Researcher: The target is a Clp protease from Pseudonocardiaceae: MFEKFAPTTRQAVVRAVHEAEQQGAPEVTDEHLLLALVDDPNTAAGRLLAAHEVQRDAVTTAYQQARRLGGLSTSDAEALRELGIDVHDVVASIERSLGADALSRRPSRRRRFFKSHIPFSTAGKRLLEATLREAIELGDRRIGDEHLLLALLLGKGVAAELLERHGMTYRSVRASLRSAA

The starting design is a 92-residue minibinder: MSEEKQELLRQIRDTMADLYADYQRRDPGSPDAVVIKIIFESFYDPEDDHDERDADDIITGALIFIYRFEDNPNYAGYVRRLRDLLRRYRAA

This is the structural model for those sequences.
């Protein structure tokens, strides 16, 4: 057999890329990979996530909160937020008010996004690496959605903390997934 | 990073690119084709600087390719070369 990715894992990767593209994100992250699992309740990982009430909103809320607490909170960003100003709202308002001159000014931060496929972030790449290591460690010949979930639980980031708050631990999830074997 | 390690990383990167090009020609209808494309494009960038983070990406991409292709005789030469280069990289 030459296939090493289960169909569910292939679908999760593709869904994560699609999610990142729909959000206009510069990178595919561990958030997007977790959302891909949550959004497919017919997989082994998706059923466990659903059983523990890990839903899309819980994931996005946890990551939004983490970004607010650990993001690039500079004096400039805080000053803008204190004024109630979103940079995107300001750009849209300028375009309505000033017309062509504002539109002729180029935003500088989009060239990397449009020149290549959306890359995986560092966290996304480490998650994929850990997923491969889990499949190898368990002696499995194929990488399944369960290995991605186990890799999320081994991390020390937002996903692991969220999943633990919902009663999911590495050991309990591994036991649940292996009891069918 | 030593000049030997840098040269080995270049050879790993080149071998991955050759494998991927051959894969695109041989097996465009493979069920894995979209995922393999996404992985290659995520872990391979010919314009990356060769710092330690770039090395980790190249190594991870190579390990994923070895895992994916090790049982397919059409790619056995690439897999043997990747394994040899990785072994030498770790020893250097």
């Amino acid at each position: 057999m030459f296939e090493k990715f289960a169909p569910t894992t292939r679908q999760a990767v593709v869904r994560a890329v699609h999610e990142a593209e729909q959000q206009g994100a510069p990178e595919v992250t561990d958030e997007h990979l977790l959302l891909a699992l949550v959004d497919d309740p017919n997989t082994a990982a998706g059923r466990l996530l659903a059983a523990h009430e890990v839903q899309r909103d819980a994931v996005t809320t946890a990551y939004q909160q983490a970004r607010r607490l650990g993001g690039l909170s500079t004096s400039d960003a805080e000053a803008l937020r204190e004024l109630g100003i979103d940079v995107h709202d300001v750009v849209a308002s300028i375009e309505r008010s000033l017309g062509a001159d504002a539109l002729s000014r180029r935003p500088s931060r989009r060239r990397r996004f449009f020149k290549s496929h959306i890359p995986f972030s560092t966290a996304g790449k480490r998650l994929l690496e850990a997923t491969l290591r889990e499949a190898i460690e368990l002696g499995d010949r194929r990488i399944g959605d369960e290995h991605l979930l186990l890799a999320l639980l081994l991390g020390k980031g937002v996903a692991a903390e969220l999943l633990e708050r919902h009663g999911m631990t590495y050991r309990s999830v591994r036991a649940s997934l292996r009891s069918a074997a | 990073m030593s000049e030997e390690k840098q040269e080995l990383l270049r050879q790993i990167r080149d071998t991955m690119a050759d494998l991927y090009a051959d894969y695109q020609r041989r097996d465009p209808g493979s069920p894995d084709a979209v995922v393999i494309k996404i992985i290659f494009e995520s872990f391979y960038d010919p314009e990356d600087d060769h710092d330690e983070r770039d090395a980790d990406d190249i190594i991870t991409g190579a390990l994923i390719f070895i895992y994916r292709f090790e049982d397919n005789p059409n790619y056995a030469g690439y897999v043997r070369r990747l394994r040899d280069l990785l072994r030498r990289y770790r020893a250097a």

Where do they meet?

Modeller: Nothing here comes from an assay; the structures and all effects on binding are a model's predictions. Binder helices 2 and 3 cover a hydrophobic patch that includes target F5, V13, F120, L128 and L132. The target's rim is mostly basic, with K4, R10, R109, K125, R126 and R141, though acidic E129 is there too.

Researcher: How does S to F at binder position 42 change affinity for the target?

Modeller: It probably lowers it sharply. S42, in helix 2, rests against target F120 and makes a backbone hydrogen bond with target K125. The mutant has no reliable predicted pose, so I can only infer that the ring is too bulky here. The starting design remains the incumbent, our best so far.

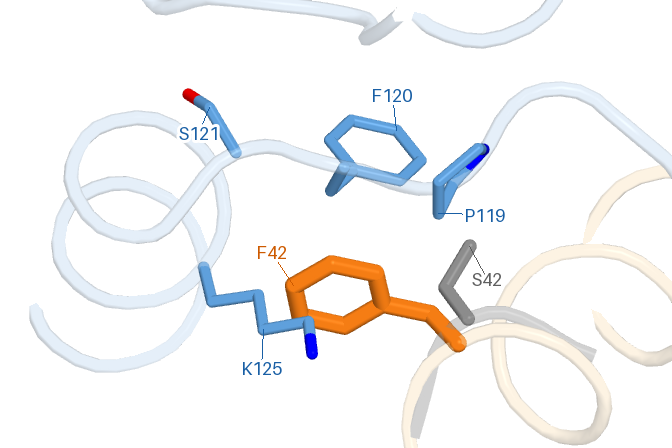
S to F at position 42, overlaid on the earlier pose, with the old side chain gray, the new one orange, and target P119, F120, S121 and K125 blue. Throughout, dashed lines are the polar contacts of just the one model drawn; only those that persist from model to model count as bonds in the text.

Researcher: What happens to binding with E to I at position 41 and D to I at position 57?

Modeller: Predicted binding gets much weaker, so neither is kept. In helix 2, E41 hydrogen-bonds to target H117, while D57 in helix 3 forms a salt bridge with target K125. An isoleucine side chain can do neither, which may explain the drop. The mutant cannot be placed with confidence, and the two effects cannot be separated.

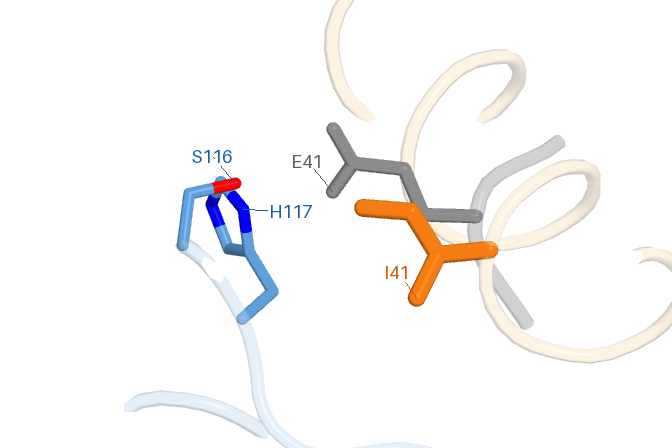
E to I at position 41, with target S116 and H117.

Researcher: Tell me whether I to V at position 64 improves affinity.

Modeller: No, predicted affinity drops, and I64 stays. Both side chains touch target L132 from helix 3, and the mutant even adds a contact between binder V34 and target V14. The contacts alone don't explain the loss, but valine is a carbon smaller and may fill this hydrophobic space less well.

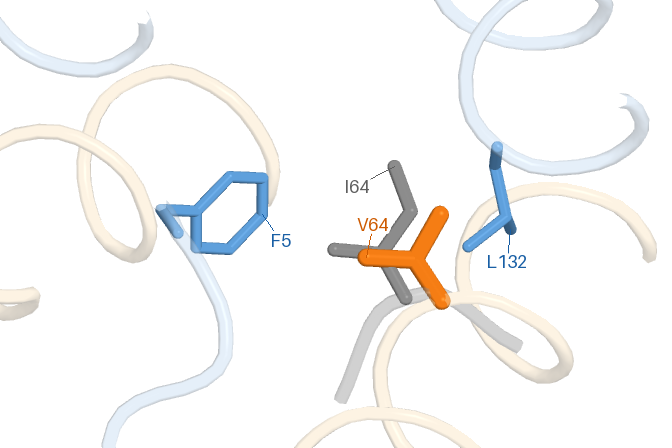
I to V at position 64, with target F5 and L132.

Researcher: Do L to N at position 63 and Y to F at position 67 compromise binding relative to the incumbent?

Modeller: No, they are a predicted improvement, and both carry forward. Position 63, in helix 3, only grazes target L132 either way. One turn along, removing the hydroxyl at 67 costs hydrogen bonds to the backbone of target D140 and R141. The ring still lies against target K4, L132, I136 and I143, and now R142 too, while binder I36 gains contact with target F5. Ring packing may matter more here than the hydroxyl, though neither mutation is tested alone.

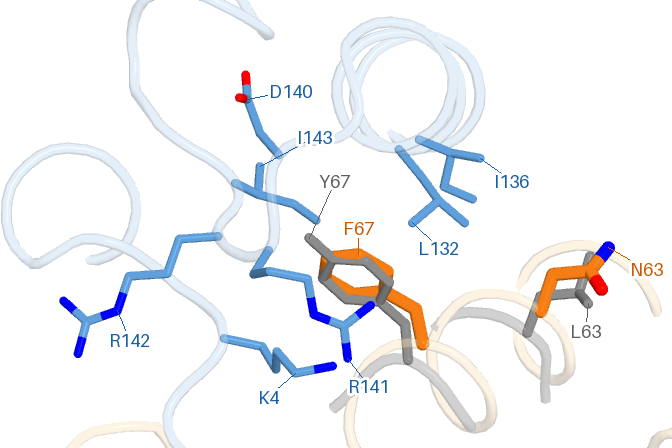
Y to F at position 67 and L to N at position 63, with target K4, L132, I136 and D140 through I143.

Researcher: True or false: compared with the incumbent, S to N at position 42 changes binding very little.

Modeller: False; modelled binding improves, and this mutant becomes the incumbent. Serine's backbone hydrogen bond with target K125 gives way to contacts with target P119 and F120 and a hydrogen bond to the F120 backbone. Binder K37 gains a hydrogen bond to target S116, although binder D32 loses contacts, including its salt bridge with target R10. A modest polar side chain seems able to reach the target loop where phenylalanine may crowd it.

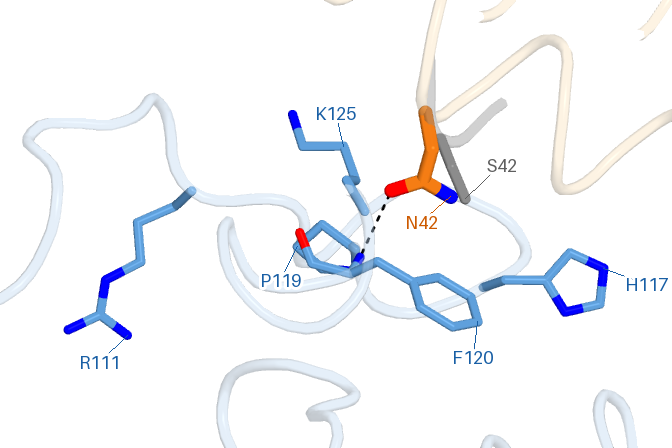
S to N at position 42, with target R111, H117, P119, F120 and K125.

Researcher: How does I to F at position 64 change affinity?

Modeller: The prediction is that it rises, so F64 is kept. In the incumbent, isoleucine only brushes target F5 and L132. Phenylalanine sits against both and reaches target L128, though binder I36 loses its contact with target F5. Together with the valine result, this suggests a hydrophobic hollow that rewards fuller occupation.

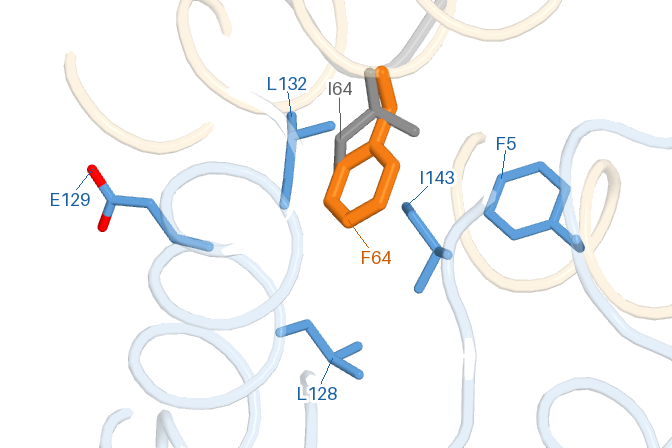
I to F at position 64, with target F5, L128, E129, L132 and I143.

Researcher: What happens to binding if we go with T to D at position 60?

Modeller: It is predicted to be roughly unchanged, so T60 stays. Both residues touch target E129 from helix 3, but aspartate brings a like charge close to it. Elsewhere, binder P31 and D32 gain contacts near the target's N-terminus, while binder I38 and R68 lose theirs with target V13 and F5, respectively. These shifts may offset one another.

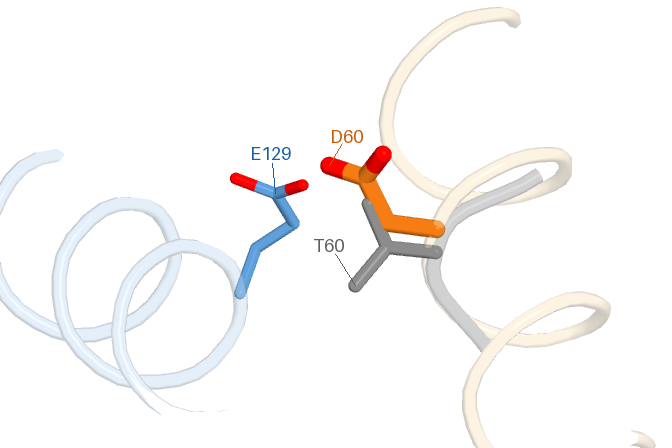
T to D at position 60, with target E129.

Researcher: Does affinity improve with K to R at position 37, D to E at position 71 and Y to F at position 75?

Modeller: No, computed affinity is steady, and none carries forward. In helix 2, R37 keeps the hydrogen bond to target S116 but loses lysine's contact with target H117. In the loop after helix 3, D71 forms salt bridges with target K4 and R141, whereas E71 pairs only with R141. Neither ring at loop position 75 has a lasting target contact. All three mutations preserve charge, which may be why the set is tolerated.

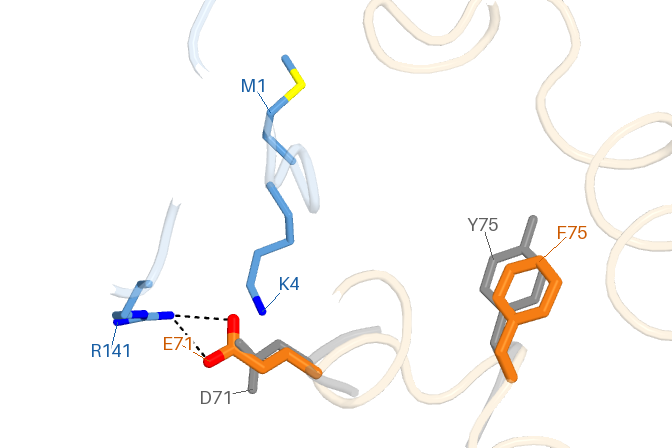
D to E at position 71 and Y to F at position 75, with target M1, K4 and R141.

Researcher: Does Y to R at position 44 compromise binding?

Modeller: No, it is predicted to match the incumbent, which stays. Neither side chain at this loop position engages the target consistently. Other contacts shift, with binder D32 gaining a hydrogen bond to the backbone of target K4 and binder E41 losing its bond to target H117, to little apparent net effect.

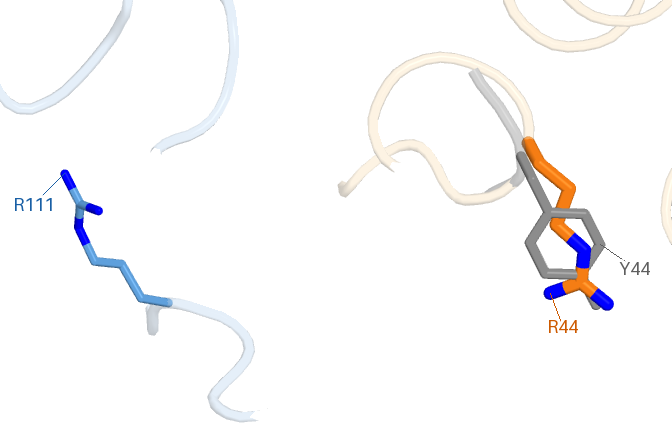
Y to R at position 44, with target R111.

Researcher: True or false: E to N at position 41, R to E at position 53 and D to R at position 56 together change binding very little.

Modeller: False; predicted binding improves, and all three join the incumbent. N41 gives up glutamate's hydrogen bond to target H117 and now just skims it. In helix 3, R53 hardly reaches target T122, whereas E53 hydrogen-bonds to it and forms a salt bridge with target R109. D56 has no stable partner, but R56 lies along target R126 and E129 and pairs with the latter's charge, despite the nearby positive charges of target R126 and R133. The new helix 3 contacts plausibly outweigh the lost bond, but no single mutation can take the credit.

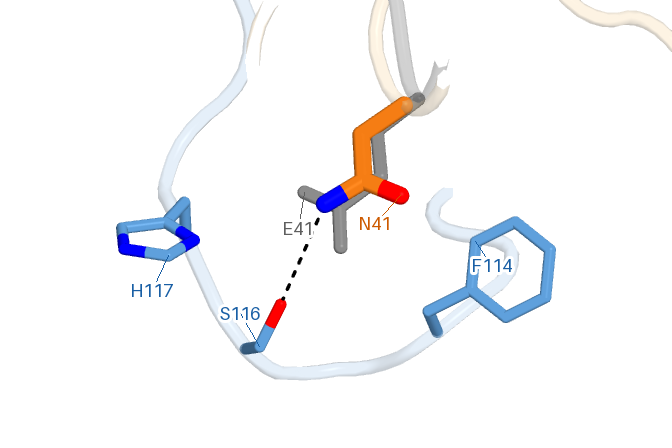
E to N at position 41, with target F114, S116 and H117.

Researcher: How does R to W at position 56 change affinity?

Modeller: It is expected to leave it about unchanged, so R56 remains. Tryptophan covers target K125, R126 and E129, shedding both the salt bridge and the like-charge neighbours, and binder D54 gains a salt bridge with target R109. Broader packing and less repulsion may compensate for the lost ion pair.

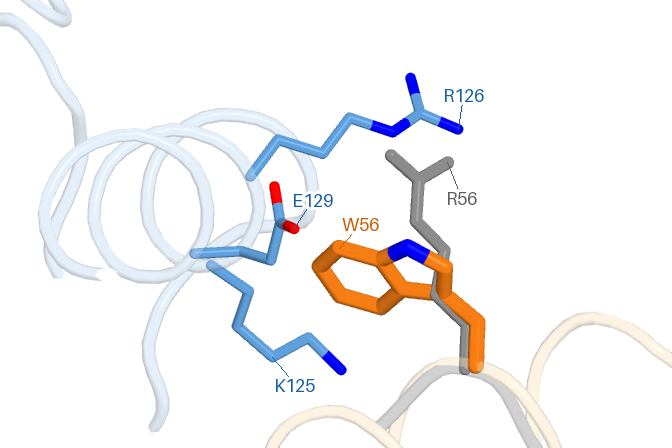
R to W at position 56, with target K125, R126 and E129.

Researcher: What happens to binding with R to M at position 68?

Modeller: Very little in the prediction, and R68 stays. Arginine leans on target K4 and F5 from helix 3, while methionine keeps only F5. Binder I39 loses contact with target F5, but binder P31 and D32 pick up target E3. The positive charge at 68 appears dispensable.

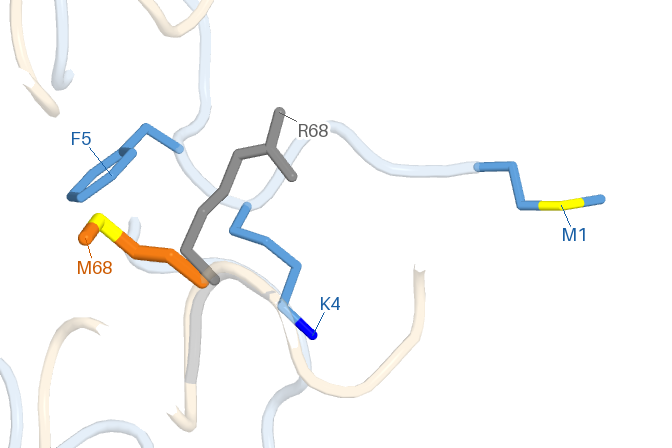
R to M at position 68, with target M1, K4 and F5.

Researcher: Tell me whether K to R at position 37 improves affinity on its own.

Modeller: No, modelled affinity holds steady, so we retain K37. In this incumbent, lysine only just reaches target S116, while arginine hydrogen-bonds to target H117. A bond at the interface edge competes with water, which may be why it adds so little.

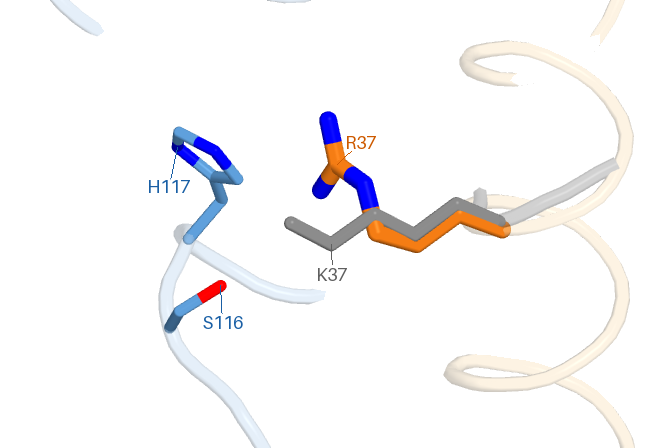
K to R at position 37, with target S116 and H117.

Researcher: Does N to E at position 72 compromise binding relative to the incumbent?

Modeller: No, predicted binding is comparable, and N72 stays. Neither residue holds a target contact from this loop, so the added charge seems to have no partner.

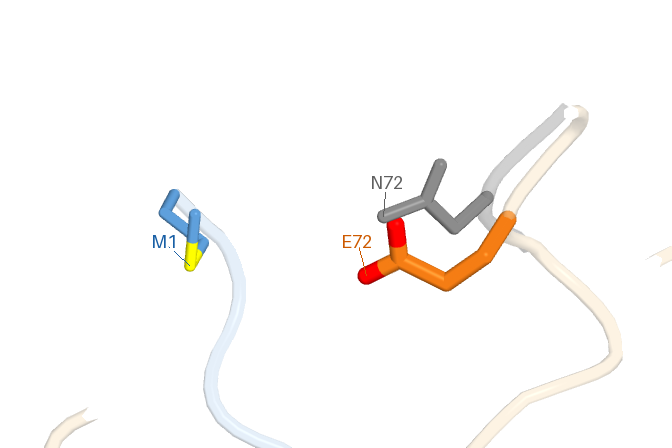
N to E at position 72, with target M1.

Researcher: True or false: Y to F at position 44 changes binding very little.

Modeller: True, as modelled, and the incumbent stands. With or without its hydroxyl, this loop residue makes no persistent target contact, consistent with the arginine result.

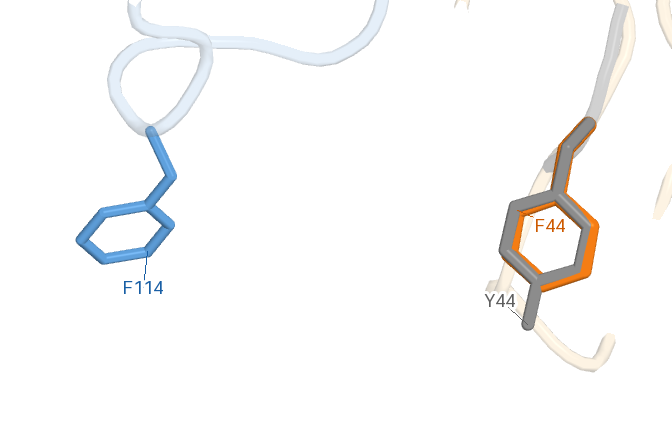
Y to F at position 44, with target F114.

Researcher: Which design ranks best overall?

Modeller: This one: MSEEKQELLRQIRDTMADLYADYQRRDPGSPDAVVIKIIFNNFYDPEDDHDEEDARDIITGANFFIFRFEDNPNYAGYVRRLRDLLRRYRAA

It carries E to N at position 41, S to N at 42, R to E at 53, D to R at 56, L to N at 63, I to F at 64 and Y to F at 67. Its predicted binding is far better than the starting design's, and its interface is modelled with confidence.

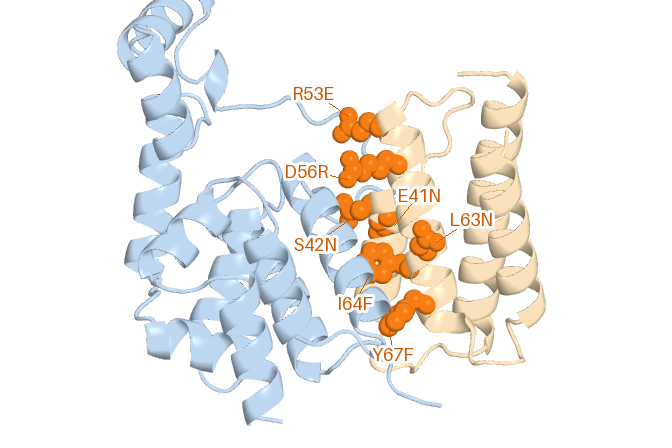
The final complex, with the target pale blue, the binder pale orange and side chains that differ from the start as orange spheres.

Researcher: What does this target want from a binder?

Modeller: The predictions favor a well-filled hydrophobic centre. Binder V35, I38, I39 and F43 cover target F5, V13, F120 and L128. Phenylalanine is the best residue tried at binder position 64, and a ring at 67 packs well without a hydroxyl. Binder position 42 prefers a compact polar side chain that reaches the backbone of target F120.

Around that centre, they favor acids facing the target's basic rim: binder E53 with target R109, D57 with target K125 and R126, E70 with target K4, and D71 with target K4 and R141. Binder position 56 accepts arginine or tryptophan against target R126 and E129. The substitutions tried at binder positions 37, 44, 60, 68 and 72 make little predicted difference.

They argue against a bulky ring at 42, a smaller side chain at 64, and replacing the acids at 41 and 57 with isoleucines together.